Student: The target is PTS glucose transporter subunit IIA from Rheinheimera.

Target sequence: MFSRIQWVSALNSTLSLRLKSPVHGHAGPCNERAPALFSSGLAGDGIWLELRENQILAPFSGQFSRSNATGQQLCWRHSSGLVMQLDFPDFTKERMGQGFVWSVPQQTSVVAGQQMALFDLGLLTLGPNPLGVMLKLHPHPKINRIYCRAGYHQAYSDDLLALQLSS

Starting binder: GRRPRYEYFYYRGWFEDPESGRAFEQTFDYEFENPPDPRRGRPRLVEFRATLGEPPSALSRRELRRYRAYARRIKDVITAEYRRR

The two are predicted to dock like this:
């Protein structure tokens, strides 16, 4: 499997298609603290975000939906067909949905920067390591490369990703 | 604490074929049965279902074969991890 994510210290200013983070966290490649489904690469190519704050904001305007059958899986669909997915780890399912206070219905239209939820970072964090989540863009034929700035990002603030489209 | 006797999981994602580059939405539903006494047994996978969001006719024969191999690897990874917990 060929990875489309390239990790950078700064996003190239000539790439105009930018995406913000839906969460406050430290972005990096997946590591051994992640669930095996993510760290094995079998869940696709993604960005591991170690959470620092309890807020989830819409990264762009579009259609929001979520699943709560395991952990929480959040999807934002832009009118262009771009889909961003945020996956909380499976073990949070054992809380039966506890630890999240939702500001929006399970399916709804949202505007960029809108608050989606607050989560109880203390309740959801197990052991000494930060709670992490996996952020992915669904495959899209026009996306050639995803550049991700490693390091700390505030939710809906500085750019997390820059997209290179195929010609 | 003690795990429930049965524990159900659901994952939504996609399968990206390594040769064609085509991507297909897919889900996994799976369920483990835990022993009544964790010292006297280990969890058993009692349900695993991999579902494509498109009919099988939308995939070539080679893509379907690779998808099934991929689903088997997912099954192995989630089983091994659940048993380690």

Tutor: All structures and outcomes here are computed, with effects on binding inferred from models of the complex rather than measured.

Student: What happens with R12N and E81R? The binder's Arg12 hydrogen-bonds through its backbone to the target's Gln73 and Gln85, and its helical Glu81 touches target Pro35 and Ala36, bonding to the latter's backbone.

Tutor: The design ranks far worse, and the binder shifts. Asn12 keeps the backbone bonds, but Arg81 only grazes Ala36. Losing the glutamate's hold may matter, though either replacement could contribute.

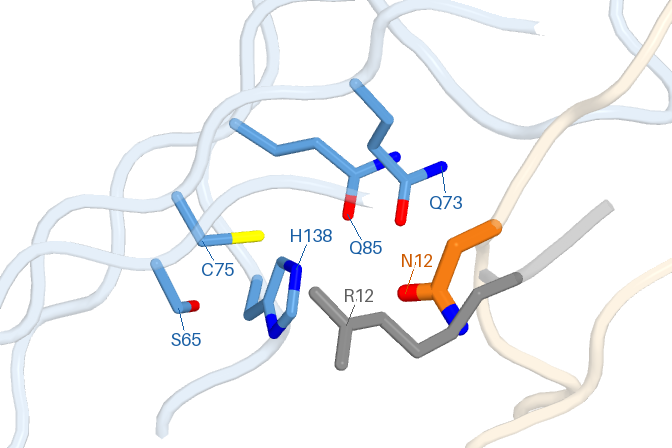
R12N near target Gln73 and Gln85, with the old side chain gray, the new one orange and target residues blue. Dashes in these pictures mark polar contacts in a single prediction; only those that persist from model to model count as bonds in the text.

Student: What about W14H and V77N? Trp14, on the binder's second strand, lies against target Lys136 through Pro139. Val77, on the helix, meets target Ala36 and Leu42.

Tutor: Predicted binding is much weaker, with no reliable placement of the binder. Shrinking a broad ring and making a nonpolar contact polar probably both remove useful burial.

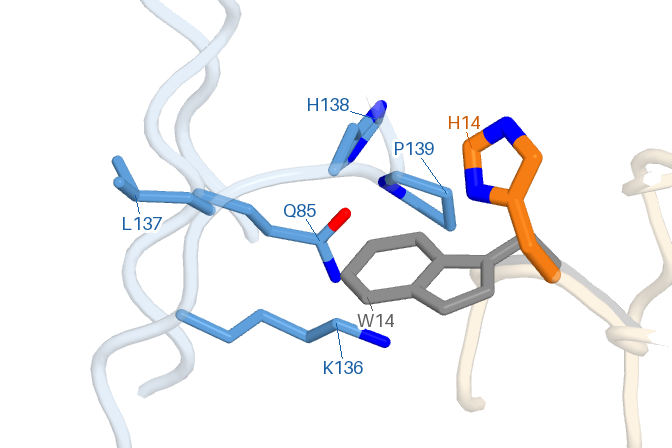
W14H beside target Lys136, Leu137, His138 and Pro139.

Student: And R12K with A23L? Arg12 has its backbone bonds, and Ala23, on the third strand, touches target Pro139.

Tutor: The pair is predicted to be harmless, with no gain. Lys12 keeps the bond to target Gln73, and Leu23 still meets Pro139. Backbone bonding needs no particular side chain, which may explain the tolerance at 12.

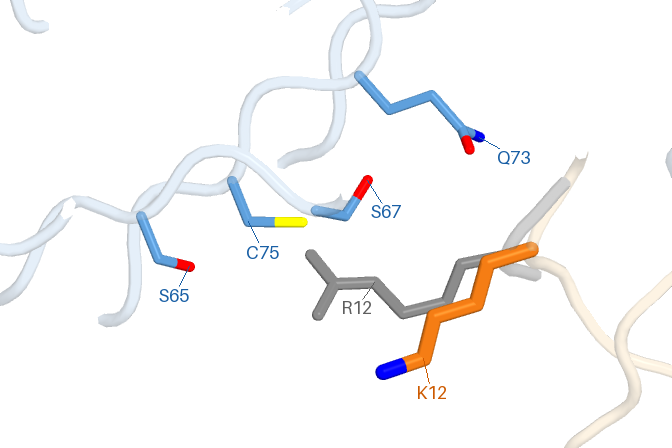
R12K near target Ser67 and Gln73.

Student: How do I74F and R85Q fare? Ile74, on the helix, contacts target Leu37 and Leu42, while the binder's last residue, Arg85, has no steady partner.

Tutor: This design ranks better and becomes the current lead, so both replacements carry forward. Phe74 rests on Leu37, which binder Ile78 now reaches and binder Tyr11 leaves. Gln85 has no steady partner either, so the larger ring covering a nonpolar patch is the likelier cause.

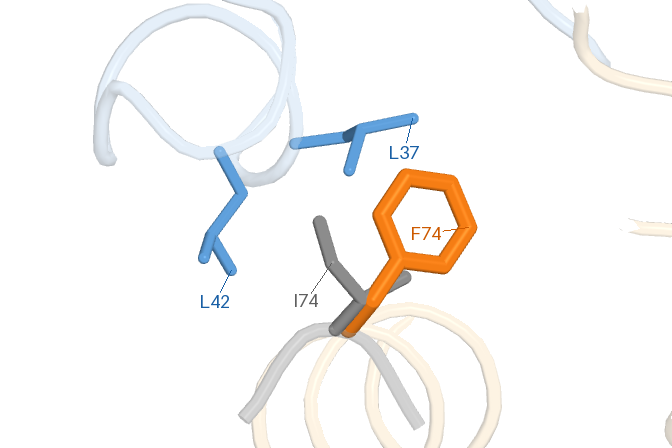
I74F beside target Leu37 and Leu42.

Student: What of A23D and I78E? Those binder residues touch target Pro139 and Leu37, respectively.

Tutor: Predicted binding is weaker. Both contacts persist, and Glu78 forms a salt bridge with target Lys93, but binder Tyr8 loses its backbone bond to that lysine and binder Glu81 its bond to target Ala36. Charges beside nonpolar surfaces may cost more than the bridge repays.

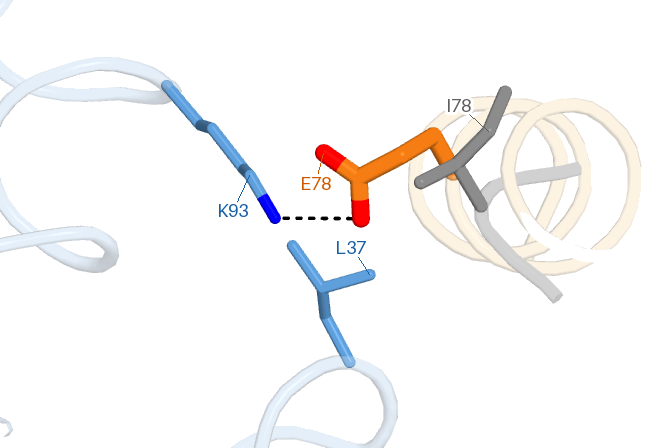
I78E with target Leu37 and Lys93.

Student: Then Y10N and P18L? In the current lead, Tyr10 on the first strand touches target Ser67, and the loop residue Pro18 just brushes target Met1.

Tutor: The ranking is essentially unchanged, so the current lead stays. Asn10 meets target Ala69 and Leu18 finds target Phe2, while binder Tyr8 and Phe9 let go of target Lys93. Gains and losses may cancel.

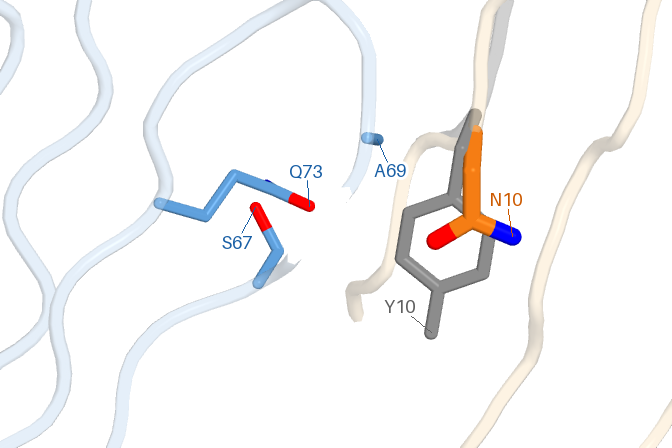
Y10N near target Ser67 and Ala69.

Student: How about E7H and E81F? The binder's Glu7 sits against a like charge, target Glu94, and Glu81 bonds to the backbone of target Ala36.

Tutor: Together they are predicted to be harmful. His7 moves to target Met96 and Phe81 to target Phe91, while Tyr8 loses its bond. Phenylalanine cannot reproduce the glutamate's hydrogen bond, which may outweigh any relief from repulsion.

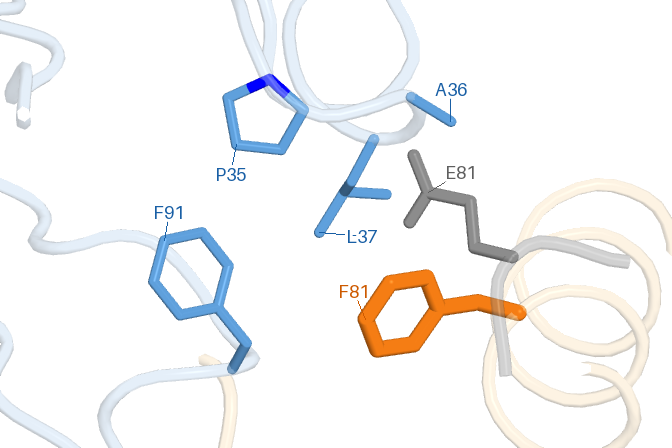
E81F among target Ala36, Leu37 and Phe91.

Student: And E7D with I78T? Again Glu7 starts beside target Glu94, and Ile78 on target Leu37.

Tutor: That ranks worse. Asp7 hydrogen-bonds to target Thr70 and Thr78 still touches Leu37, but the binder shifts, and its first strand loses contacts with target Ala43, Asp90 and Lys93. The smaller, more polar threonine may cover the leucine less well, or the new bond may displace the strand.

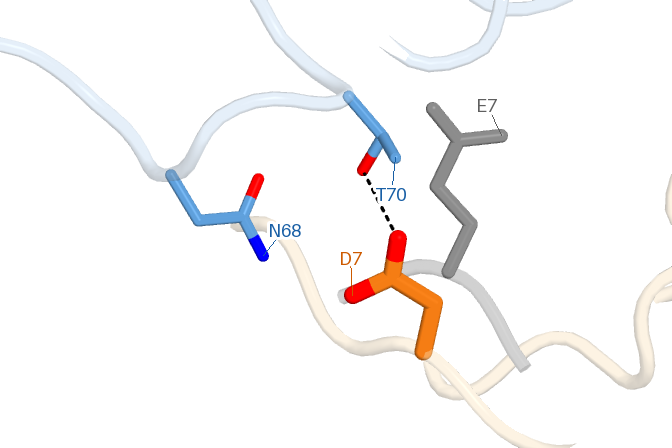
E7D near target Asn68 and Thr70, with the old binder laid onto the new pose.

Student: What do F9Y and A80E do? Phe9, on the first strand, lies against target Asp90 and Lys93. Ala80, on the helix, has no lasting target contact.

Tutor: Predicted binding is stronger, and the current lead now includes both. Tyr9 keeps the same partners, binder Tyr30 reaches Asp90, and binder Gln85 meets target Phe91. A hydroxyl-bearing ring plausibly suits those charged neighbors. Glu80 makes no steady contact, though it could act indirectly.

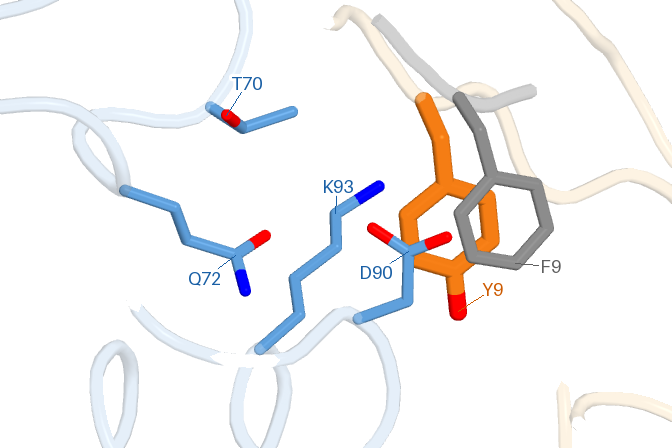
F9Y beside target Asp90 and Lys93.

Student: What about Y10M and F74I? Tyr10 touches target Ser67, and Phe74 target Leu37.

Tutor: The design ranks far worse. Met10 hardly reaches Ser67. Ile74 touches both target Leu37 and Leu42, but the binder shifts and its Val77 and Ile78 leave Leu37. That suggests the ring helps seat the helix, although Met10 may share the blame.

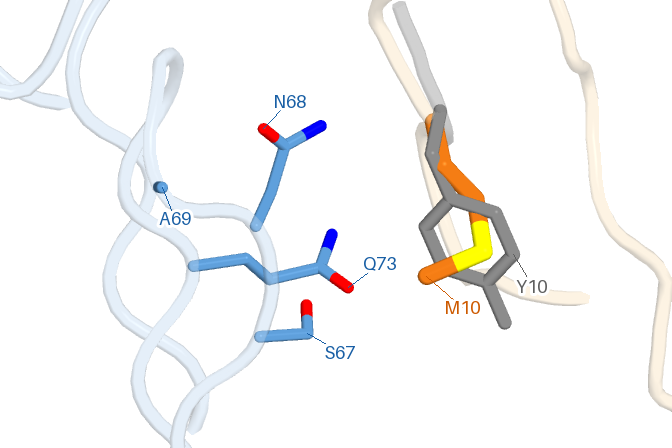
Y10M near target Ser67 and Ala69.

Student: And Y10W with R73H? Besides Tyr10 on target Ser67, this involves the binder's helical Arg73, which lies against target Leu42.

Tutor: Predicted binding is much weaker. Both new residues keep those partners, and binder Tyr30 loses target Asp90. The contacts do not explain so large a drop.

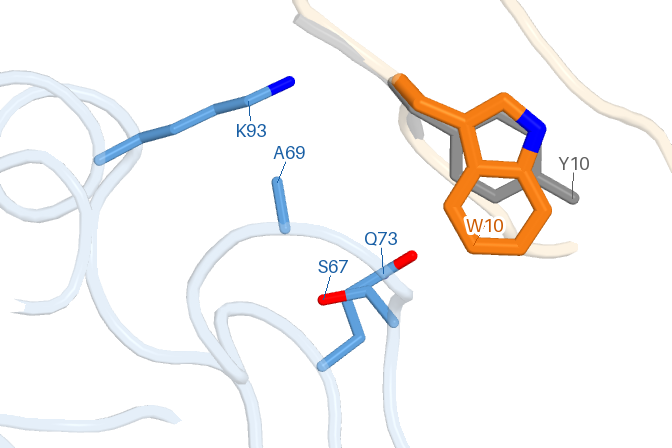
Y10W near target Ser67 and Ala69.

Student: How do R73N and Q85E turn out? The binder's Arg73 meets target Leu42, and its Gln85 meets target Phe91.

Tutor: They are predicted to be harmful, though both contacts remain. Asparagine may cover the leucine less well than arginine's long chain, and Glu85 brings negative charge near target Asp90. Neither explanation is isolated.

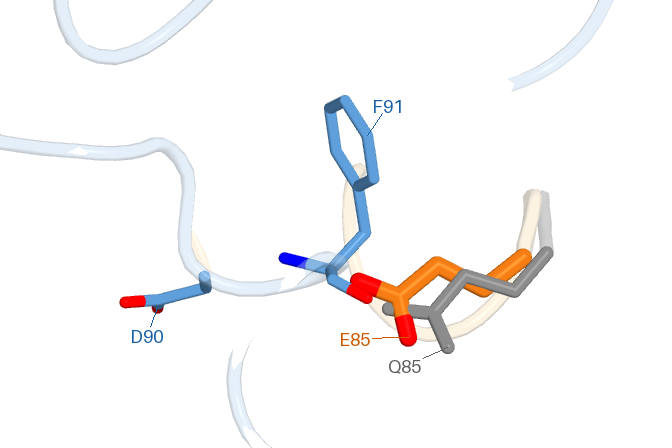
Q85E near target Asp90 and Phe91.

Student: What happens with Y9R and E81R? Tyr9 rests on target Asp90 and Lys93, and Glu81 now bonds to the backbones of target Ala36 and Leu37.

Tutor: This ranks worse. Arg9 forms a salt bridge with Asp90, and Arg81 another with target Glu94. But the bonds from position 81 to the target backbone disappear, and binder Ile78 leaves Leu37. Exposed charge pairs seem a poor trade for that fit.

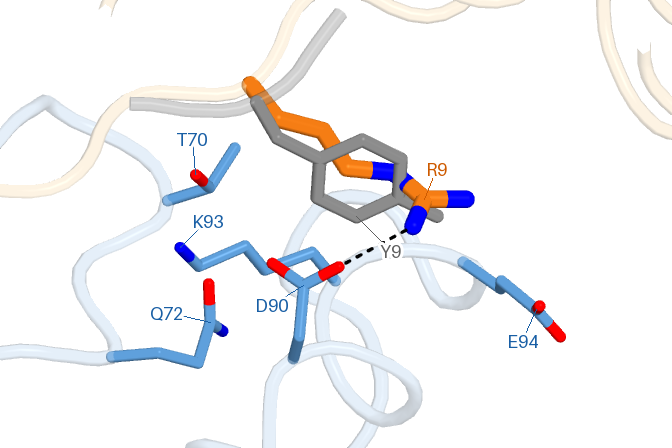
Y9R among target Asp90, Lys93 and Glu94.

Student: And R73Q with F74L? These helix neighbors touch target Leu42 and Leu37, respectively.

Tutor: The pair is predicted to be very harmful. Gln73 stays on Leu42, and Leu74 turns to it too. Binder Tyr11 and Phe28 reach Leu37, but binder Val77 loses it. Leucine apparently cannot fill the ring's role, though Gln73 may also hurt.

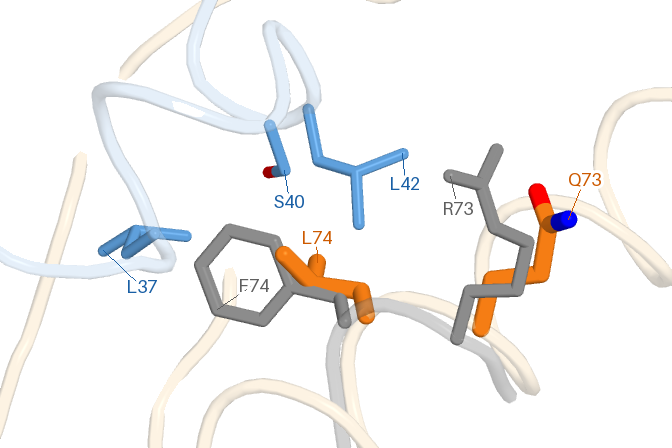
F74L and R73Q beside target Leu37, Ser40 and Leu42.

Student: What about F74L with I78N? Both original residues contact target Leu37.

Tutor: Predicted binding is far weaker. Leu74 again goes to target Leu42, and Asn78 scarcely reaches Leu37. The binder shifts, gaining contacts with target Met96 but losing several along its first strand. Uncovering Leu37 probably unseats the helix.

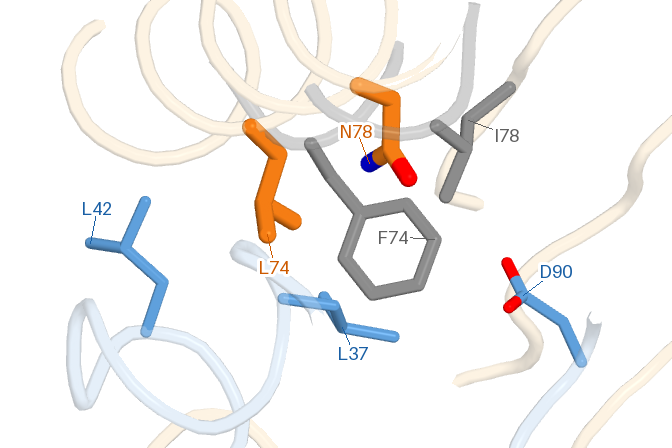
F74L and I78N near target Leu37 and Leu42.

Student: Which design is best overall?

Tutor: The one carrying F9Y, I74F, A80E and R85Q. It ranks far better than the start, and its interface is predicted with confidence.

Final binder: GRRPRYEYYYYRGWFEDPESGRAFEQTFDYEFENPPDPRRGRPRLVEFRATLGEPPSALSRRELRRYRAYARRFKDVITEEYRRQ

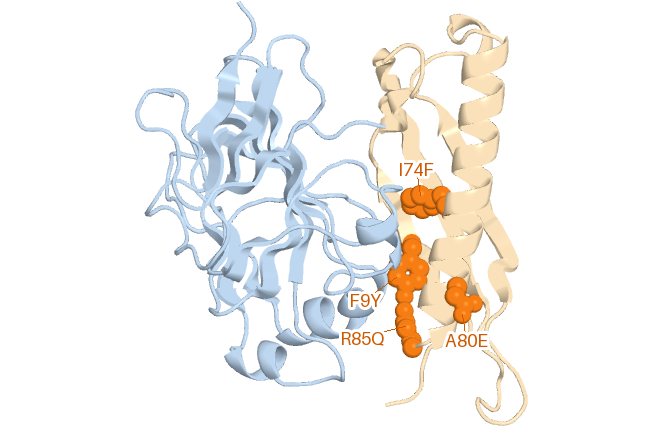
The final complex, with the target pale blue, the binder pale orange and side chains that differ from the start as orange spheres.

Student: So what does this target want from a binder?

Tutor: The predictions favor nonpolar cover for target Leu37 and Leu42, supplied by the binder's helix: an aromatic ring at 74, Val77 and Ile78, alongside Tyr70 and the long Arg73. They also favor glutamate at 81, bonding to the backbone of target Ala36 and Leu37.

On the binder's strands, they favor Tyr9 and Tyr30 by target Asp90, Tyr11 bonding to target Ala43 and Lys136, and the broad Trp14 over target Lys136 through Pro139. Positions 8 and 12 contribute backbone bonds. Lysine at 12, leucine at 23 and asparagine at 10 appear tolerated.

Since replacements come in pairs, individual effects remain inferences. Still, the predictions argue against smaller side chains at 73 and 74, polar ones at 77 and 78, and giving up Glu81 or close packing for a new salt bridge.